The target is a bacterial tautomerase family protein.

Target sequence: MPLYTAITEEGSISEEMKAEIAKEITRIHNGVMKVPENFVRVVFLSYPRGAGYTGGDRASTGALNCILRSGHAVDEKAEMLKQLWAMFQSLTGIANDQLAISLQEIPSSNAMEMGKIMETVGHE

Starting minibinder sequence: ESEEEQFARAYRIFMKALNPEGKKILKKALEKAKKGKLSEKEAKEAYEKIKKVNNPPFAGLKNFAKEMAKKAPKFPNLDEAIKKLQ

This is the structural model for those sequences.
């Protein structure tokens, strides 16, 4: 963990750009959160052309969602969101009012990796 | 990261993602922009040329080309910032 899910309209991002965005997400997360790069997972999920809506109107809406374990400082999360926004909006061209980037924190006890529930306590 | 560094990083990423023809067009546009010689119209034309040779189109590049024309002349160390990211 973390897991990033990029949700965008089909055909709006080339495969080459997806590879570069995944590298940038990894760099930013490592640089801000100090999590080793090999723990950062990125998946691109495209929705069919014409299937996006914002405010009830058809739009090329987009999202970048991150699920991560809790315990990071508020300032670190804010800095990471700032860097993710600058990177993702510029590279994808998704309009400012059509993009949302969010962090979803979960307790370590709600995560399972490598076949183990992450029930480590007292730190973070 | 400064606006200049963010711009330089985006430029390098578009350059990595573009094919050789698209790279050539974007690089030429940047050189004109640095000298204050790239109009908004010319920036749009550069994007449209790149769009013809790179499919699918790079939607983010449309806005980047406009920012290039507006901001590149104002970045005093842009060449150094681009090199630093290699």
């Amino acid at each position: 963990m973390p897991l990033y899910t990029a949700i965008t309209e089909e055909g709006s991002i080339s495969e080459e750009m997806k590879a570069e965005i995944a590298k940038e997400i990894t760099r930013i997360h490592n640089g801000v959160m100090k999590v080793p790069e090999n723990f950062v997972r990125v998946v691109f999920l495209s929705y069919p052309r014409g299937a996006g809506y914002t405010g009830g109107d058809r739009a090329s809406t987009g999202a970048l969602n991150c699920i991560l374990r809790s315990g990071h400082a508020v300032d670190e999360k804010a800095e990471m969101l700032k860097q993710l926004w600058a990177m993702f909006q510029s590279l994808t061209g998704i309009a400012n009012d059509q993009l949302a980037i969010s962090l979803q924190e979960i307790p370590s006890s709600n995560a399972m990796e490598m076949g183990k529930i992450m029930e480590t306590v007292g730190h973070e | 990261e400064s606006e200049e560094e963010q711009f330089a990083r985006a430029y390098r990423i578009f350059m990595k993602a573009l094919n050789p023809e698209g790279k050539k067009i974007l690089k030429k546009a940047l050189e004109k922009a640095k000298k204050g010689k790239l109009s908004e119209k010319e920036a749009k034309e550069a994007y449209e040329k790149i769009k013809k040779v790179n499919n699918p189109p790079f939607a983010g590049l449309k806005n980047f080309a406009k920012e290039m024309a507006k901001k590149a002349p104002k970045f005093p160390n842009l060449d150094e910032a681009i090199k630093k990211l290699q």

All structures and binding effects described here are predicted by computation, and none has been measured.

## Mutant 1

Combining Q6G, I13L, P56A and G60E is expected to hurt binding. In the starting binder, Ile13 lies against target Met17, Glu20, Glu24 and Leu91, Pro56 meets target Ser14, Gly60 grazes target Ser90 through Gly93, and Gln6 has no stable partner. The mutant cannot be placed reliably on the target, and no single mutation can be blamed.

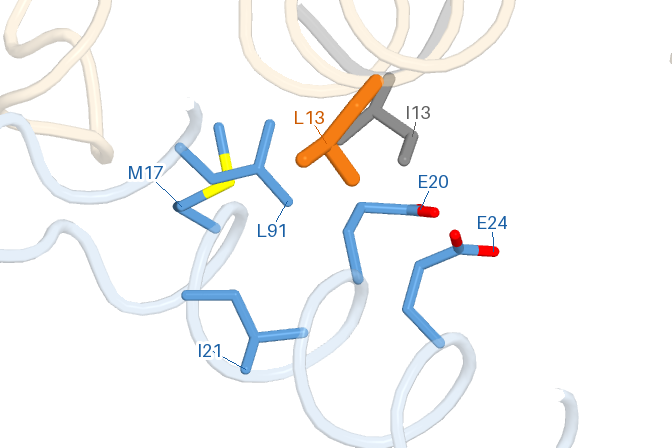
I13L overlaid on the earlier pose near target Met17, Glu20, Glu24 and Leu91, with the old side chain gray, the new one orange and target residues blue. These views use one predicted model apiece and draw its polar contacts as dashes; the text goes by what most predictions agree on, which may be fewer bonds.

## Mutant 2

I13F underperforms the starting design in silico. Ile13, on the binder's first helix, fits against target Met17 and Leu91 and the flanking Glu20 and Glu24. With phenylalanine, the binding mode becomes uncertain. Both residues are hydrophobic, so the likely problem is the size or shape of the ring.

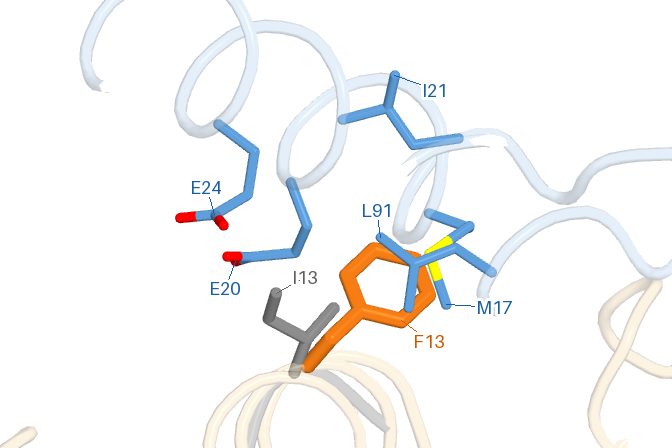
I13F superimposed on the earlier pose, with target Met17, Glu20, Glu24 and Leu91.

## Mutant 3

R9T is expected to hurt binding. Binder Arg9, also on the first helix, rests against target Glu24 and Arg27, despite sharing the latter's charge. Threonine removes that possible repulsion, yet no dependable complex emerges. The arginine's reach, or its positive charge near Glu24, may outweigh the cost.

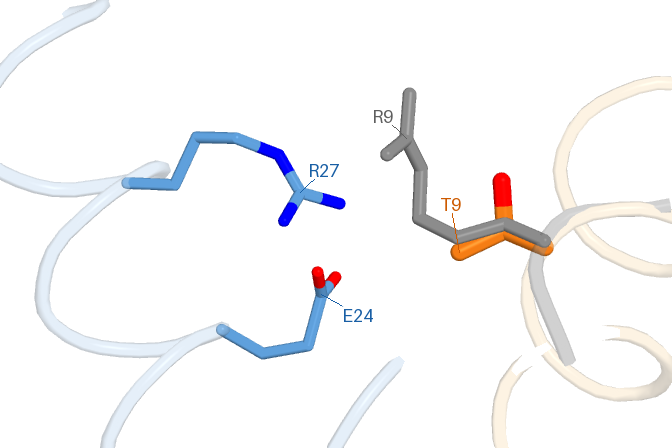
R9T beside target Glu24 and Arg27.

## Mutant 4

The pair F14Q and A59G underperforms in silico. Binder Phe14 covers target Met17 and Leu91, while Ala59, on the fourth helix, skims target Thr92 and Gly93. The mutant's position on the target is unresolved. A polar amide is plausibly a poor cover for hydrophobic side chains, though glycine could also loosen the fourth helix.

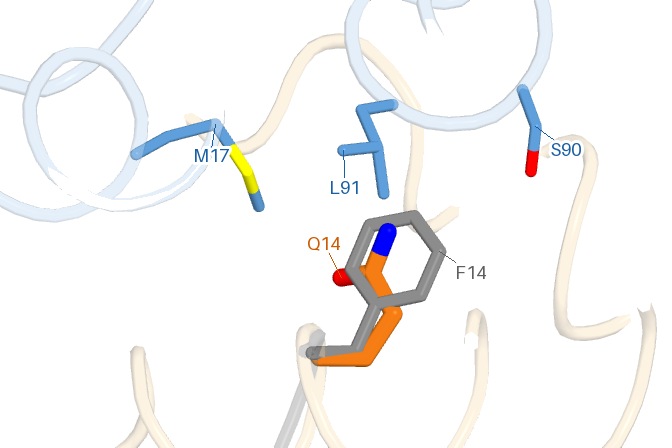
F14Q with target Met17, Ser90 and Leu91.

## Mutant 5

K27L leaves predicted binding essentially unchanged and is not adopted. The position is on the binder's second helix, where neither lysine nor leucine makes a lasting contact with the target.

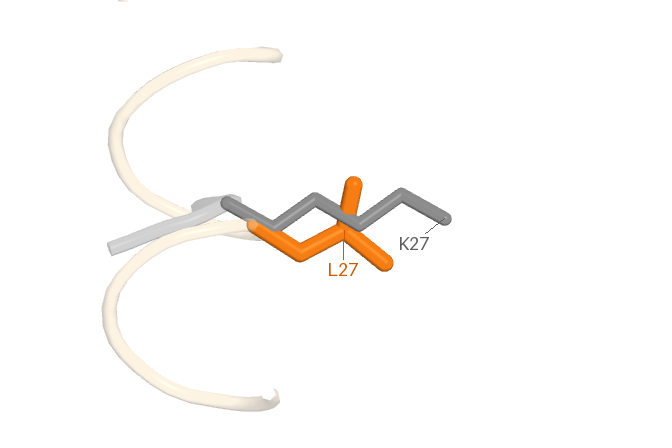
K27L, with no target residue near enough to be drawn.

## Mutant 6

Together, A17P, P56I, G60L and N63E are expected to hurt binding. Binder Ala17 sits against target Glu16 and Met17, Pro56 meets target Ser14, Gly60 lightly touches the target's Ser90 to Gly93 stretch, and Asn63 has no steady partner. The mutant yields no trustworthy pose. Proline may distort the first helix and leucine may crowd position 60, but these effects are not separated.

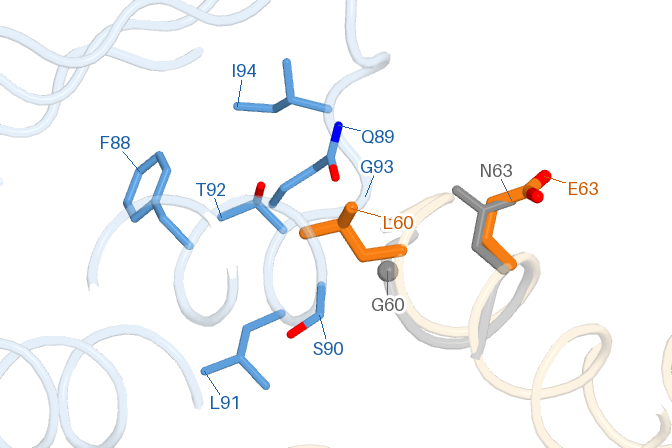
G60L and N63E overlaid on the earlier pose, alongside target Phe88 through Ile94.

## Mutant 7

A10R outperforms the starting design by a wide margin in silico, and this mutant becomes the current lead. Ala10, on the binder's first helix, makes no consistent target contact, whereas arginine just reaches target Ser90 and Leu91. The longer side chain may extend the edge of the interface, although such light contact does not fully explain so large a gain.

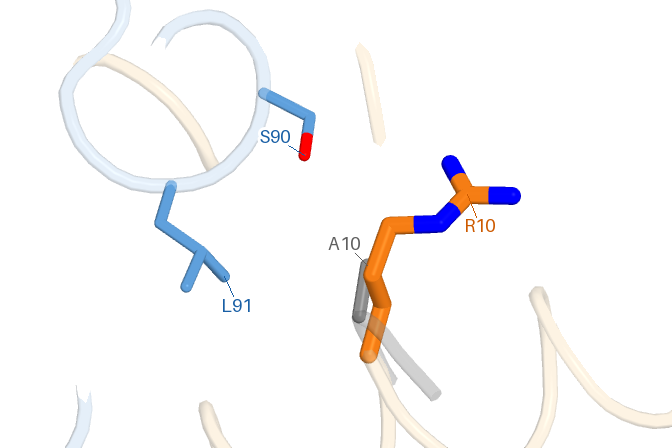
A10R next to target Ser90 and Leu91.

## Mutant 8

K16E is expected to hurt binding severely relative to the current lead. Binder Lys16 lies along target Glu20. Glutamate keeps that contact but brings two negative charges together. Because the packing survives, the switch from complementary to repelling charge is the likely cause.

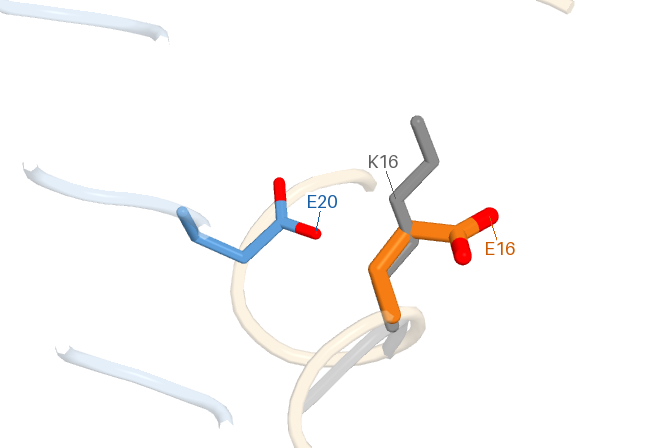
K16E with target Glu20.

## Mutant 9

A mutant carrying I13R, F14H, A17F and A59L falls far below the current lead in silico. Binder Ile13, Phe14 and Ala17 all converge on target Met17, the first two also meeting Leu91, while Ala59 brushes target Thr92 and Gly93. No reliable arrangement is found after the changes. Adding charge, polarity and bulk to this nonpolar cluster probably disrupts it, though the individual costs are unknown.

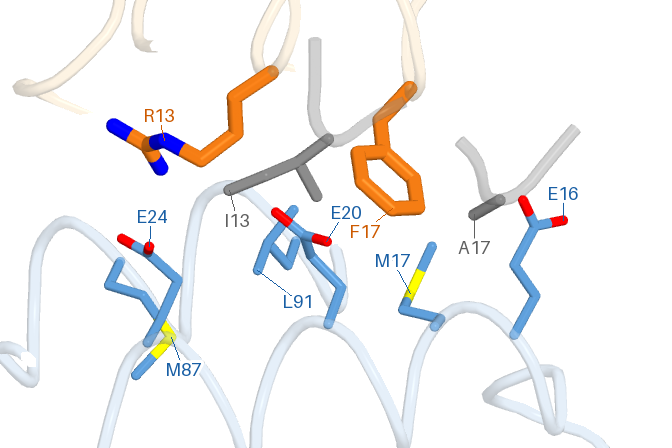
I13R and A17F among target Glu16, Met17, Glu20, Glu24, Met87 and Leu91.

## Mutant 10

P56D with A59K is expected to help binding, and both join A10R in the current lead. In the binder's loop, Pro56 contacts target Gly11 and Ser14, and aspartate retains only Ser14. Lys59 settles against target Gly93, which alanine only grazed, and the unchanged binder Pro57 now meets target Ser12. The gain may reflect a better seating of this region, but cannot be assigned to either mutation alone.

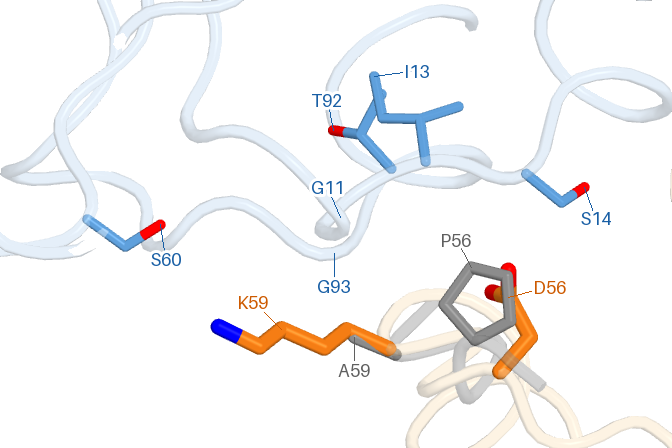
P56D and A59K near target Gly11, Ile13, Ser14, Ser60, Thr92 and Gly93.

## Mutant 11

The set V53T, N55S, F58G and A65L outperforms the current lead in silico, and all four are carried forward. Binder positions 53, 55 and 65 have no stable target contact before or after. Phe58 rests on target Ser14, whereas glycine only skims target Ser12.

The neighboring residues change partners. Binder Asp56 leaves target Ser14, and binder Pro57 leaves target Ser12 to lie against Met17 and form a backbone-to-backbone hydrogen bond with Ser14. Replacing the ring with flexible glycine may let the loop settle this way, although the other mutations could contribute.

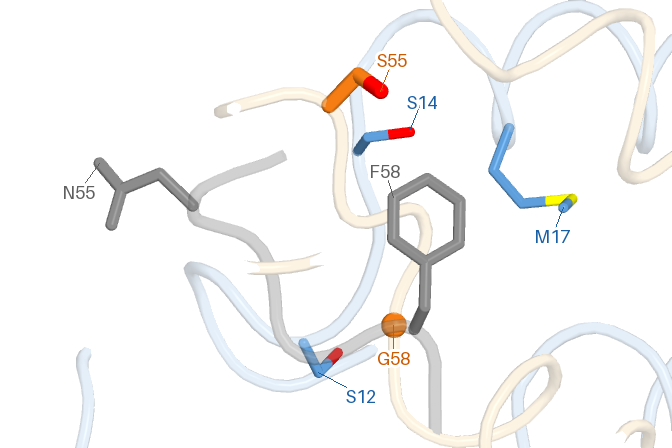
F58G and N55S with target Ser12, Ser14 and Met17.

## Mutant 12

R10H performs on a par with the current lead in silico, so arginine stays. Binder Arg10 only brushes target Ser90 and Leu91, while histidine sits more fully against Leu91. Since histidine is usually uncharged, the advantage over alanine may come from reaching this patch more than from positive charge.

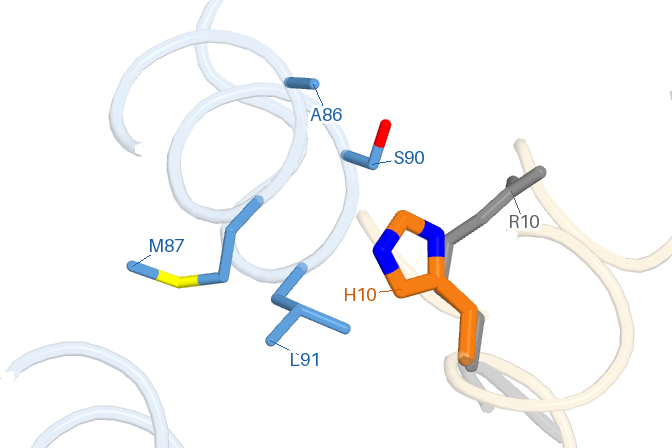
R10H beside target Ala86, Met87, Ser90 and Leu91.

## Mutant 13

P57W and K59T together are expected to hurt binding badly. Binder Pro57 supplies the backbone hydrogen bond to target Ser14 and contact with Met17; tryptophan loses both and merely skims target Gly11 and Ser12. Thr59 trades lysine's light contacts with target Ser12, Thr92 and Gly93 for a hydrogen bond to the Gly93 backbone. That bond evidently cannot offset the losses, which plausibly center on the proline.

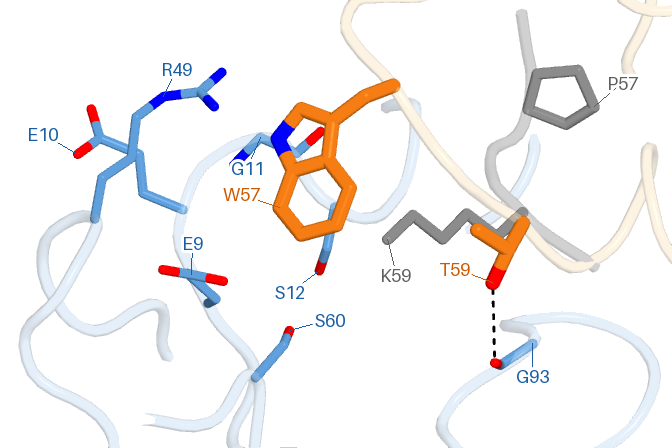
P57W and K59T, with the old binder overlaid on the new pose, near target Glu9 through Ser12, Arg49, Ser60 and Gly93.

## Mutant 14

In silico, R9E with R10M greatly underperforms the current lead. Binder Arg9 lies against the like-charged target Arg27, and glutamate gives up that contact only to approach another like charge, target Glu24. Met10 makes fuller contact with target Ser90 and Leu91 than arginine does, and binder Arg12 gains a salt bridge to Glu24. Given the result for R9T, position 9 is the likelier source of the loss, though methionine is not tested alone.

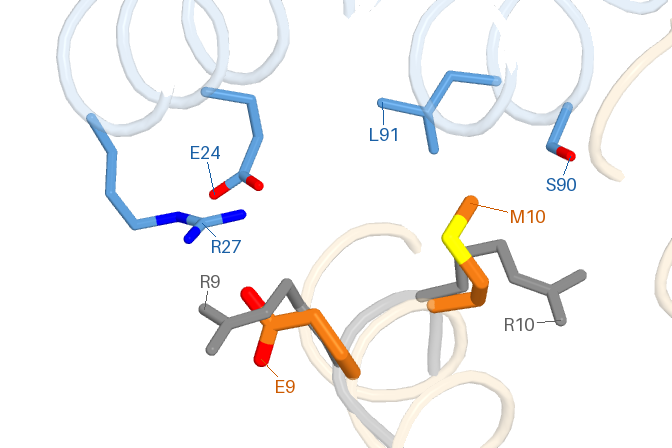
R10M and R9E with target Glu24, Arg27, Ser90 and Leu91.

## Mutant 15

I13V is expected to make little difference to binding, and isoleucine is retained. The shorter valine loses the binder's contact from this position to target Glu20 but keeps Met17, Glu24 and Leu91. Taken with I13F, this suggests that a compact, branched hydrophobic residue suits the site better than an aromatic ring.

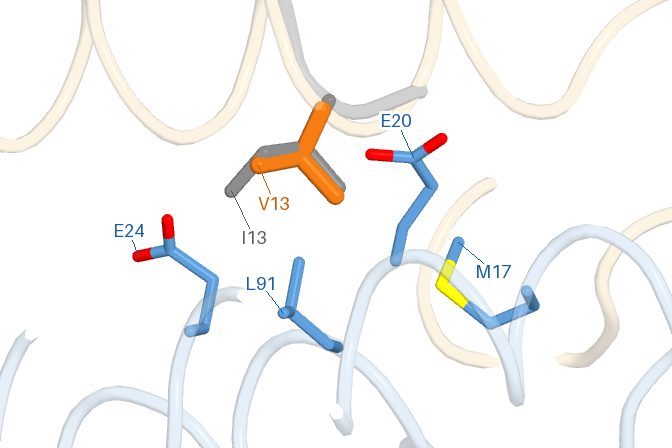
I13V against target Met17, Glu20, Glu24 and Leu91.

## Mutant 16

Introducing A17L and P57V is expected to hurt binding substantially. Binder Leu17 keeps alanine's contacts with target Glu16 and Met17 and adds Glu20, but Val57 holds neither the Ser14 hydrogen bond nor the Met17 contact. Elsewhere, binder Glu1 forms a salt bridge with target Arg27, and binder Arg10 meets and hydrogen-bonds to target Ser90. These additions apparently fail to replace the loop's anchor, and crowding by leucine may also play a part.

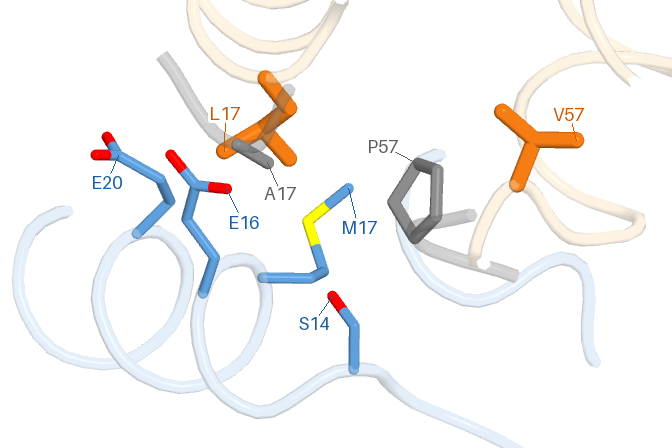
A17L and P57V near target Ser14, Glu16, Met17 and Glu20.

## Mutant 17

The combination of R9E, I13V, F14L and P57V trails the current lead by a large margin in silico. It alters the binder residue facing target Arg27, both large hydrophobic residues over target Met17 and Leu91, and the proline bonded to target Ser14. The resulting complex is too uncertain to interpret. I13V is tolerated alone, so suspicion falls on the other three or on their combined effect.

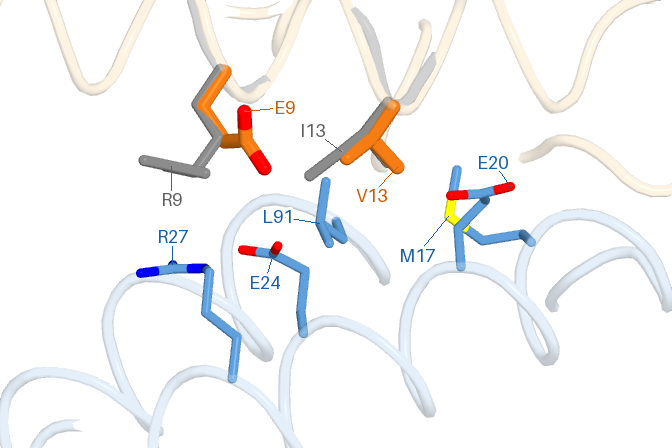
I13V and R9E superimposed on the earlier pose, with target Met17, Glu20, Glu24, Arg27 and Leu91.

## Mutant 18

G60E is expected to hurt binding sharply. In the current lead, Gly60 on the fourth helix forms a backbone-to-backbone hydrogen bond with target Thr92. Glutamate loses that bond and instead lays its side chain against target Leu91, Thr92 and Gly93, while binder Arg10 gains contact with target Ser90 and a hydrogen bond to its backbone. Glycine's lack of a side chain probably allows the two main chains to approach closely.

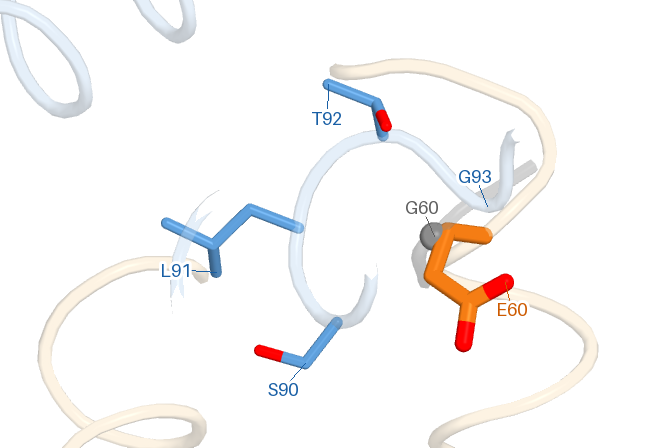
G60E beside target Ser90, Leu91, Thr92 and Gly93.

## Mutant 19

S39T with P57D underperforms the current lead in silico. Binder position 39, in a loop, has no steady target contact with either residue. Asp57 meets target Ser12 in place of proline's interactions with Ser14 and Met17, and binder Asp56 now touches target Ile13 and Ser14. The loss probably stems from position 57, where a charged, more flexible residue may be unable to hold the loop as proline does.

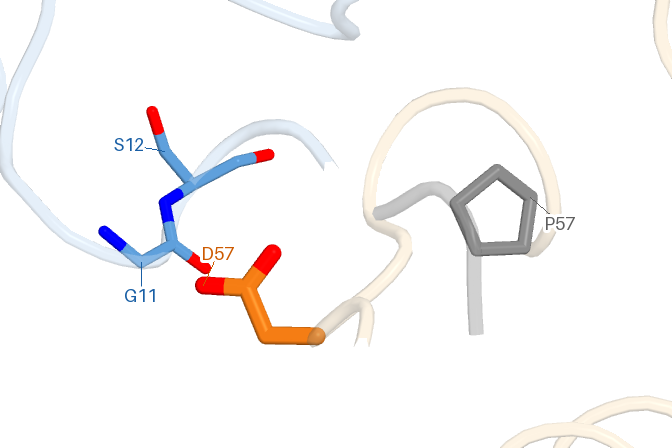
P57D, with the old binder overlaid on the new pose, near target Gly11 and Ser12.

## Final design and target preferences

The best design is mutant 11, which carries A10R, V53T, N55S, P56D, F58G, A59K and A65L. It far outperforms the starting design in silico, and its interface is predicted with confidence.

Final sequence: ESEEEQFARRYRIFMKALNPEGKKILKKALEKAKKGKLSEKEAKEAYEKIKKTNSDPGKGLKNFLKEMAKKAPKFPNLDEAIKKLQ

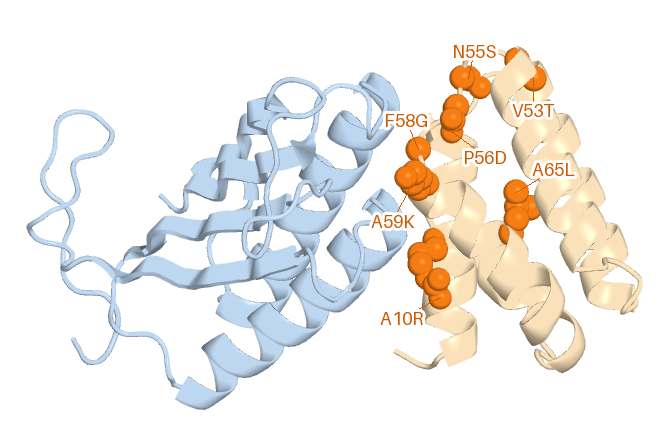
The final complex, with the target pale blue, the binder pale orange and side chains that differ from the start shown as orange spheres.

The predictions favor a hydrophobic face over target Met17 and Leu91, with isoleucine or valine at binder position 13. Phe14 and the small Ala17 complete that face and appear worth keeping, although their replacements are only tested in combination. Around it, the preferred binder residues are a positive Lys16 opposite target Glu20, Arg9 near target Glu24 and Arg27, and a side chain at position 10 that reaches target Leu91, such as arginine or histidine.

The predictions also favor two backbone anchors: binder Pro57, bonded to target Ser14 and resting on Met17, and binder Gly60, bonded to target Thr92. They argue against an aromatic ring at position 13, acidic residues facing target Glu20 or Glu24, replacing Pro57, and adding bulk at position 60. In these mutants, new contacts elsewhere never make up for the loss of either anchor.